# Reshaping a minibinder against the ribonuclease P protein

How can a small protein grip a surface crowded with arginine and lysine? The protein component of ribonuclease P from Alphaproteobacteria posed this problem, mixing positive charges with nonpolar patches and an exposed strand edge. All structures and outcomes here were computed, and none was measured.

Target sequence: MKRLKQRADFLAAAAGHRAPAGGFVLQARDRHEDGPVRVGFTCSKKVGNSVERNRVRRRLREVVRLSPPEAMRRGFDYVLIGRTTALQMPFDRLVEDFGRALRRVHASRPDPKSQSVNAGGTPNTTPHRGAK

Starting binder: MSAYSRYESAEEEEARYIERGLREARYLIKQYERLAGRSRAARRELRRRMERLFDEYFDVEDDD

In silico complex, binder last:
């Protein structure tokens, strides 16, 4: 796992999939290439002063470090945008929220690439519009 | 006035603020993808807008 450092990579992640959580917003971007997981940390300017912002980023770095690495996909960039509540949320809650957010960014938009083993075929199966 | 829309959640305002910043970021990344044909002045302006985005909305770790 590597750290994102370039503003352009943070911009690209901002256009990716998102999953809000109580202490952060998770972004996930498929780089469309093989490679290590990369993770970036930022926070909302509304969090507070630089000491508070640094604390949020530090807490979120620890969340990622302690989370199961298999929950993140190779070839993806992830960015955690820290929120004010991350200053005081119980650490275990942040870890749980991160796991849930990871599942959401990979499931809430079933990316054809995540299933690009090429089911190949939904030529006539128009998804049921409003199917109950 | 409906308290429903203004009962205020500092958390909801923050979420909306983050979403606004992300929408601007999406716009800027598309402009950056077209930089190859742009003048130096246009590139400079896009760089300044990117810096403002990160100054106003998102604090990345190089600010520590």
């Amino acid at each position: 796992m590597k750290r994102l450092k370039q503003r352009a990579d943070f911009l690209a992640a901002a256009a990716g999939h998102r999953a809000p959580a109580g202490g952060f917003v998770l972004q996930a971007r498929d780089r469309h290439e093989d490679g290590p997981v990369r993770v970036g940390f930022t926070c909302s300017k509304k969090v507070g002063n630089s000491v508070e912002r640094n604390r949020v980023r530090r807490r979120l770095r620890e969340v990622v470090r302690l989370s199961p690495p298999e929950a993140m996909r190779r070839g993806f960039d992830y960015v955690l945008i820290g929120r004010t509540t991350a200053l005081q949320m119980p650490f275990d809650r942040l870890v749980e929220d991160f796991g849930r957010a990871l599942r959401r960014v990979h499931a809430s938009r079933p990316d054809p690439k995540s299933q690009s083993v090429n089911a190949g075929g939904t030529p006539n199966t128009t998804p049921h519009r409003g199917a109950k | 006035m409906s308290a429903y829309s203004r009962y205020e959640s500092a958390e909801e305002e923050e979420a909306r603020y983050i979403e606004r910043g992300l929408r601007e970021a999406r716009y800027l990344i598309k402009q950056y993808e077209r930089l190859a044909g742009r003048s130096r002045a246009a590139r400079r302006e896009l760089r300044r807008r990117m810096e403002r985005l990160f100054d106003e909305y998102f604090d990345v770790e190089d600010d520590d």

The 64-residue binder met the target through its second and third helices, a short strand and an acidic tail. Each mutant was compared with the parent, the best design up to that point. Target residues are identified as such; all others are the binder's.

## I29Y

I29, on the second helix, lay against target L11 and A12. Tyrosine was predicted to be helpful and was kept. It preserved both contacts and reached target A15, while R26 gained hydrogen bonds to the target backbone. The broad ring probably covered this alanine-rich surface more fully.

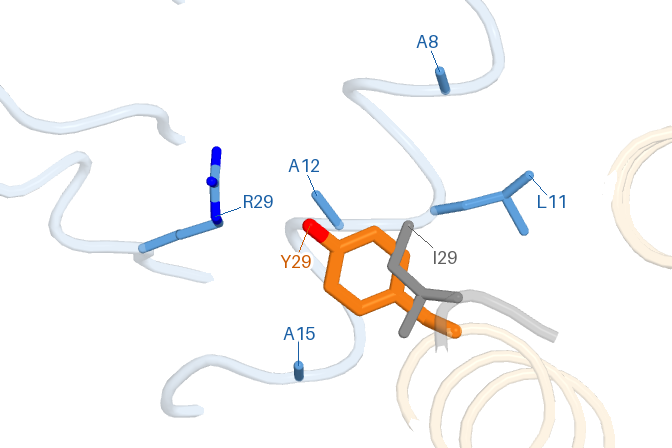
I29Y near target L11, A12 and A15, with the old side chain gray, the new one orange and target residues blue. Dashes in these pictures mark polar contacts in a single prediction; the text follows the consensus of the predictions, so the two can differ.

## E56N + D59G

E56 grazed target K45, while D59, on the strand, formed salt bridges with target R53 and R57. The pair was predicted to be harmless, but without a gain the parent stayed. Glycine lost both bridges yet retained backbone hydrogen bonds to target T42 and R57, suggesting that charge was dispensable here.

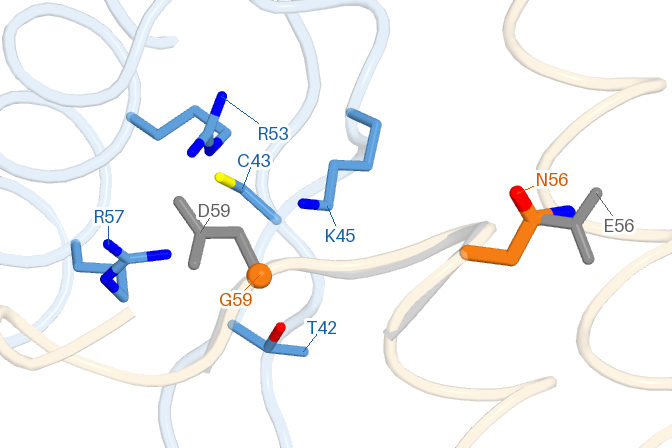
D59G + E56N with target T42, C43, K45, R53 and R57.

## E19Q + Y29W + M50L + E61M

E19 paired with target R18, and E61 with target R3 and R61; Y29 and M50 both touched target L11. This mutant was inferior by the score. The salt bridges vanished, as did E61's backbone bond to target F41. W29 traded target A15 for A8, and L50 still met target L11. Lost charge pairing was a plausible cause, though not isolated.

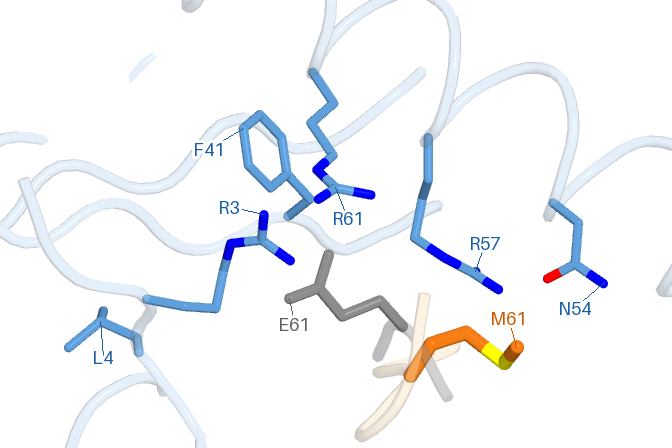
E61M with target R3, F41, R57 and R61.

## D64S

The terminal D64 had no lasting contact with the target. Serine made no appreciable difference to the score and was not adopted. It found no partner either, consistent with a residue outside the interface.

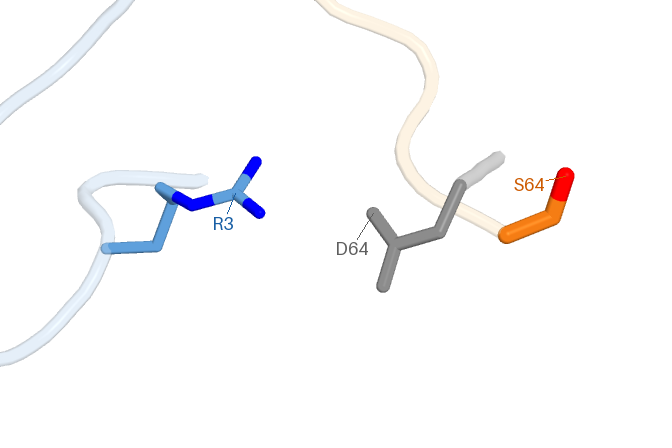
D64S with target R3.

## E14L + D55N

E14, on the second helix, hydrogen-bonded to the side chain and backbone of target T84. D55, on the third, formed a salt bridge with target R7. Replacing both was predicted to be very harmful. Leucine rested on target K46 and R83 but could not supply those hydrogen bonds, and N55 met target R7 without a charge. Either loss could have mattered.

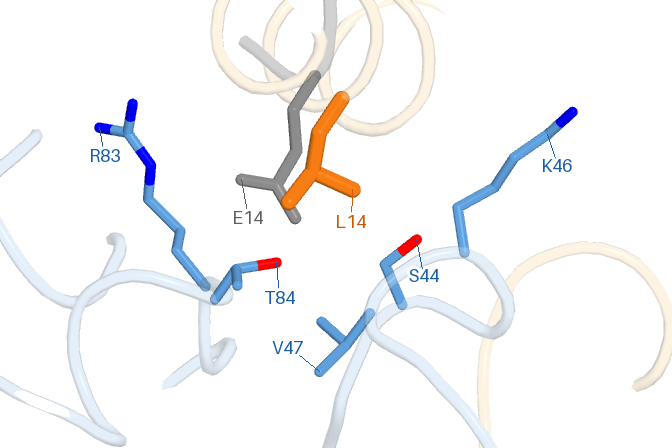
E14L with target K46, R83 and T84.

## Y17K + L22Y + E51L

Y17 leaned on target K46, L22 on target R18, Q27 and I81, and E51 on target R7. The mutant was far inferior by the score. It could not be placed reliably on the target, so its contacts offered no explanation. Repulsion at K17 or crowding at Y22 remained guesses.

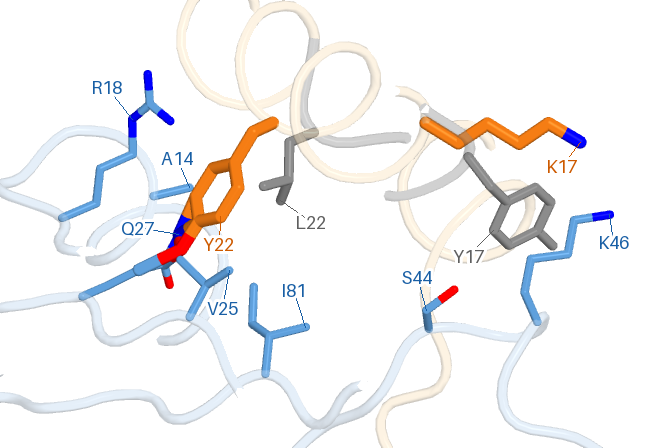
L22Y + Y17K with target R18, Q27, K46 and I81.

## A25V + R47F

A25 only brushed target L11 and A14, and R47, on the third helix, had no steady partner. The pair was predicted to be helpful, and both changes joined the parent. V25 settled against target A14, and F47 covered target A8 and L11. Together they probably buried more of the target's nonpolar helix face, while removing a positive charge near a basic surface.

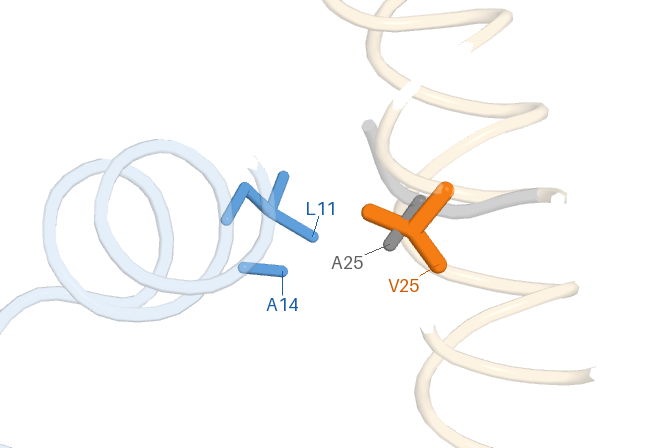
A25V with target L11 and A14.

## D63F

In the tail, D63 made only glancing contact with target K5. Phenylalanine scored about level with the parent and was set aside. Its ring spread over target K5, Q6, R7 and F10, so the added contact did not explain the outcome.

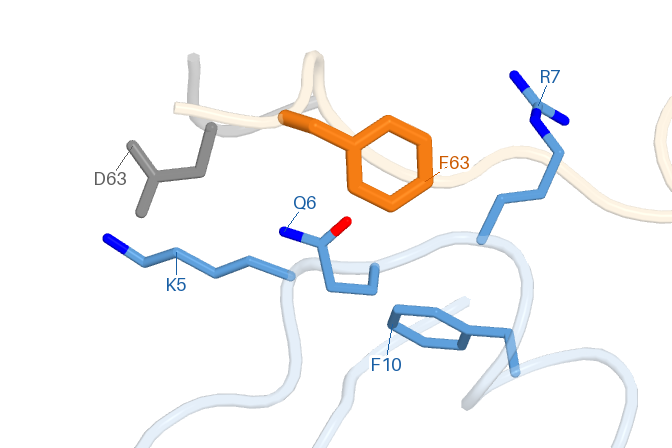
D63F with target K5, Q6, R7 and F10.

## R26A + E33G + D55E + D62N

R26 hydrogen-bonded to the backbone of target A15 and G16. E33 paired with target R29 and D55 with target R7, while D62 was unengaged. The set was predicted to be harmless, leaving the parent in place. E55 preserved its salt bridge, but the bonds from R26 and E33 disappeared. They were perhaps peripheral, or their loss was offset.

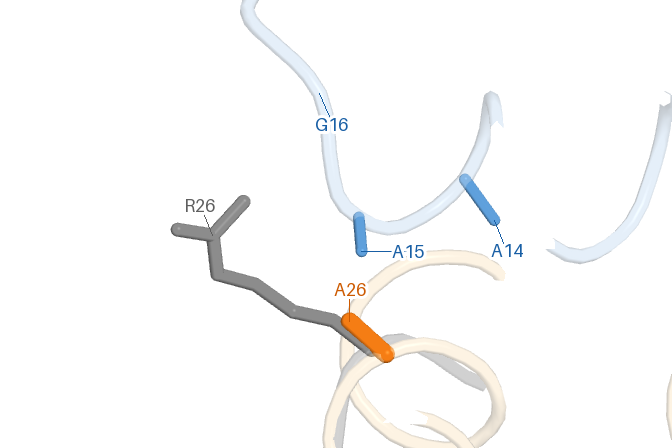
R26A with target A14, A15 and G16.

## Y17S + R23N + V60T + D62L

Y17 touched target K46, R23 skimmed target R18, V60 rested on target F10, and D62 had no regular contact. This mutant was superior by the score and became the parent. S17 still met target K46, N23 hydrogen-bonded to target R18, and L62 lay against target Q6, R7 and F10. T60 kept valine's branched shape and its contact while adding a hydrogen bond to target T42. Any of these could have contributed.

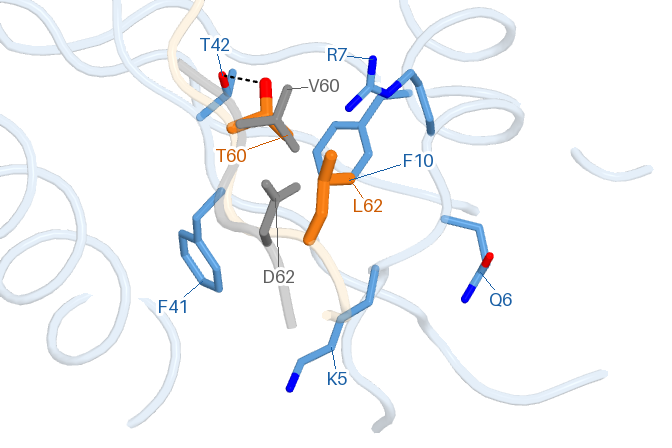
V60T + D62L with target Q6, R7, F10 and T42.

## Y27A + S39A + E51S

Neither Y27 nor the loop residue S39 held on to the target, whereas E51 lay against target R7. The combination was predicted to be severely harmful. No dependable binding arrangement emerged, leaving the cause unclear. Residues away from the interface may have been supporting the binder's own fold.

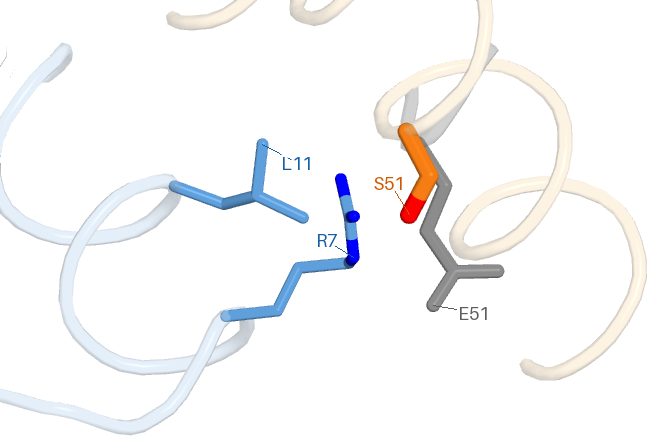
E51S with target R7 and L11.

## L22M + Y29I + Y57W + T60E

L22 nestled among target A14, R18, Q27 and I81, and Y29 covered target L11, A12 and A15. Y57 bonded to target K45 through its backbone, and T60 bonded to target T42. By the score, the mutant was greatly inferior. M22 lost target Q27, I29 touched only target A15, and W57 kept the backbone bond. E60 gained a salt bridge to target R7, which apparently could not compensate for thinner packing.

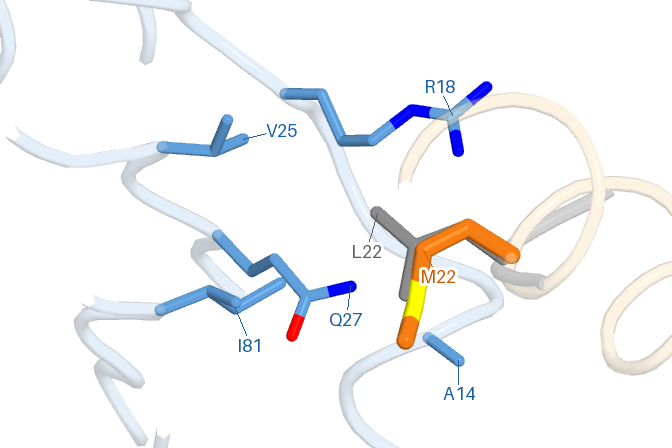
L22M with target A14, R18, Q27 and I81.

## V25L + E56K

V25 contacted target L11 and A14, and E56 lay at the fringe of target K45. The changes were predicted to be harmless but were not retained. L25 touched only target A14, and K56 stayed marginal, which probably explained why reversing its charge was tolerated.

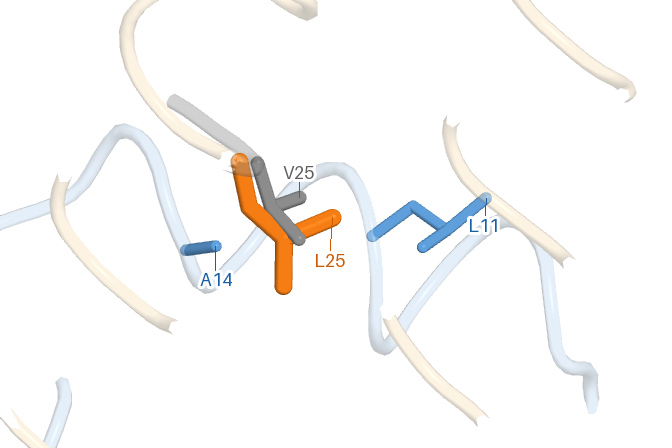
V25L with target L11 and A14.

## E19L + F58M

E19 formed a salt bridge with target R18, and F58, on the strand, pressed against target I81. This pair was predicted to be harmful. L19 touched target R18 and P20 without pairing charges, and M58 still reached target I81. As with E19Q, losing the bridge accompanied a decline, although losing the aromatic ring might also have counted.

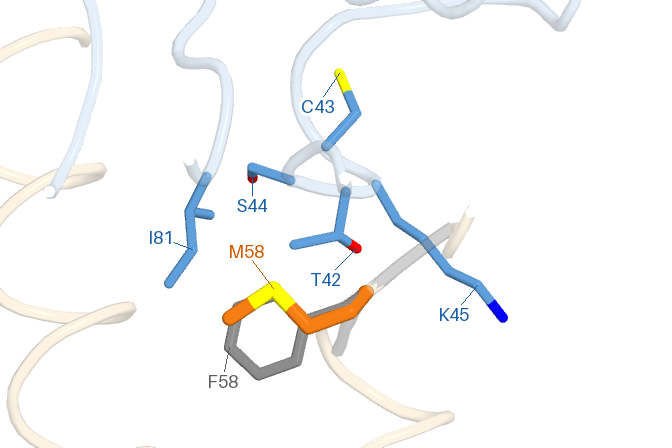
F58M with target C43, S44 and I81.

## A10P + E51S + F54L

A10, on the second helix, was clear of the target. On the third, E51 touched target R7, and F54 touched target F10 and L11. The mutant proved superior by the score, and all three changes were carried forward. P10 made no steady contact, L54 kept both partners, and S51 gained a backbone hydrogen bond with target R7, which F47 now reached too. Smaller side chains may have let the helix sit closer. E51S was evidently not enough by itself to explain the earlier collapse.

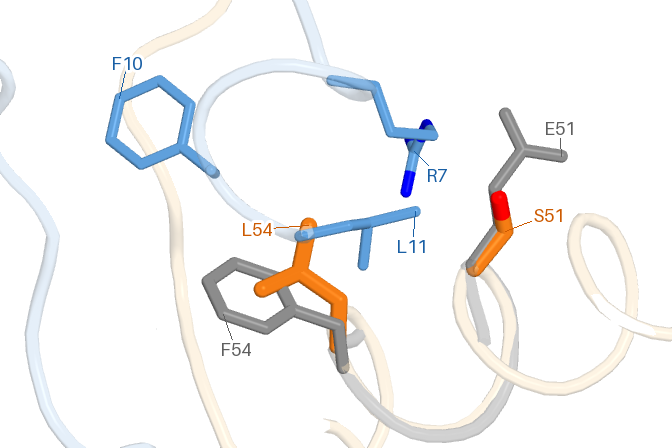
F54L + E51S with target R7, F10 and L11, the old binder laid onto the new pose.

## E14H + D59N

E14 bonded to target T84 and paired with target R83, while D59 paired with target R53 and R57. The exchange was predicted to be harmful. H14 hydrogen-bonded to target S44 and T84, and N59 to target R53, but the salt bridges were gone, along with E14's bond to the target T84 backbone. Since D59G had been tolerated in an earlier parent, E14H was the likelier cause.

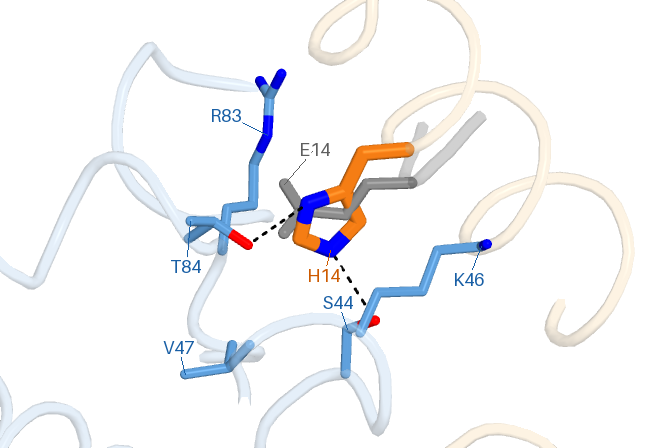
E14H with target S44, K46, R83 and T84.

## The resulting design

The best design was the A10P + E51S + F54L mutant, which also carried I29Y, A25V + R47F and Y17S + R23N + V60T + D62L. It was far superior to the start by the score, with a confidently predicted interface.

Final binder: MSAYSRYESPEEEEARSIERGLNEVRYLYKQYERLAGRSRAARRELFRRMSRLLDEYFDTELDD

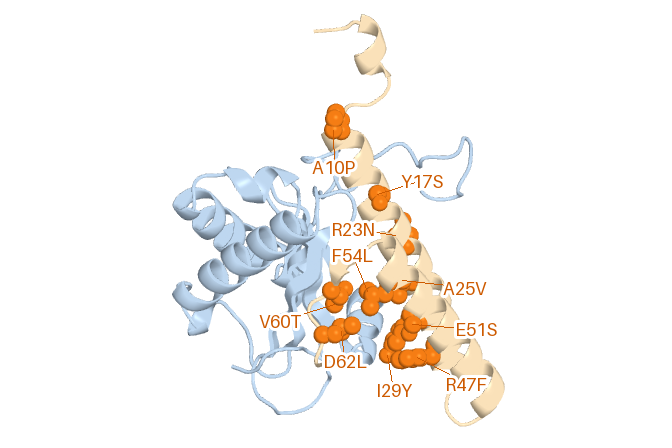
The final complex, with the target pale blue, the binder pale orange and side chains that differ from the start as orange spheres.

## What this target wants

The predictions favored nonpolar coverage of the target helix around L11, supplied by Y29, V25, F47, M50 and L54. Tyrosine at 29 had the clearest support, having helped on its own. I18, L22 and F58 covered target I81, while T60 and L62 met target F10.

They also favored polar groups with specific partners: E14 at target R83 and T84, E19 at target R18, an acid at 55 for target R7, and threonine's hydroxyl at 60 for target T42. Backbone bonds from positions 57, 59 and 61 followed the target's strand edge. Positions 56, 63 and 64 tolerated substitution, and the charge at 59 appeared optional.

The changes to avoid were neutralizing E14 or E19 and replacing L22 or Y29. Each appeared only in inferior mutants, though always alongside other changes, so individual blame remained an inference.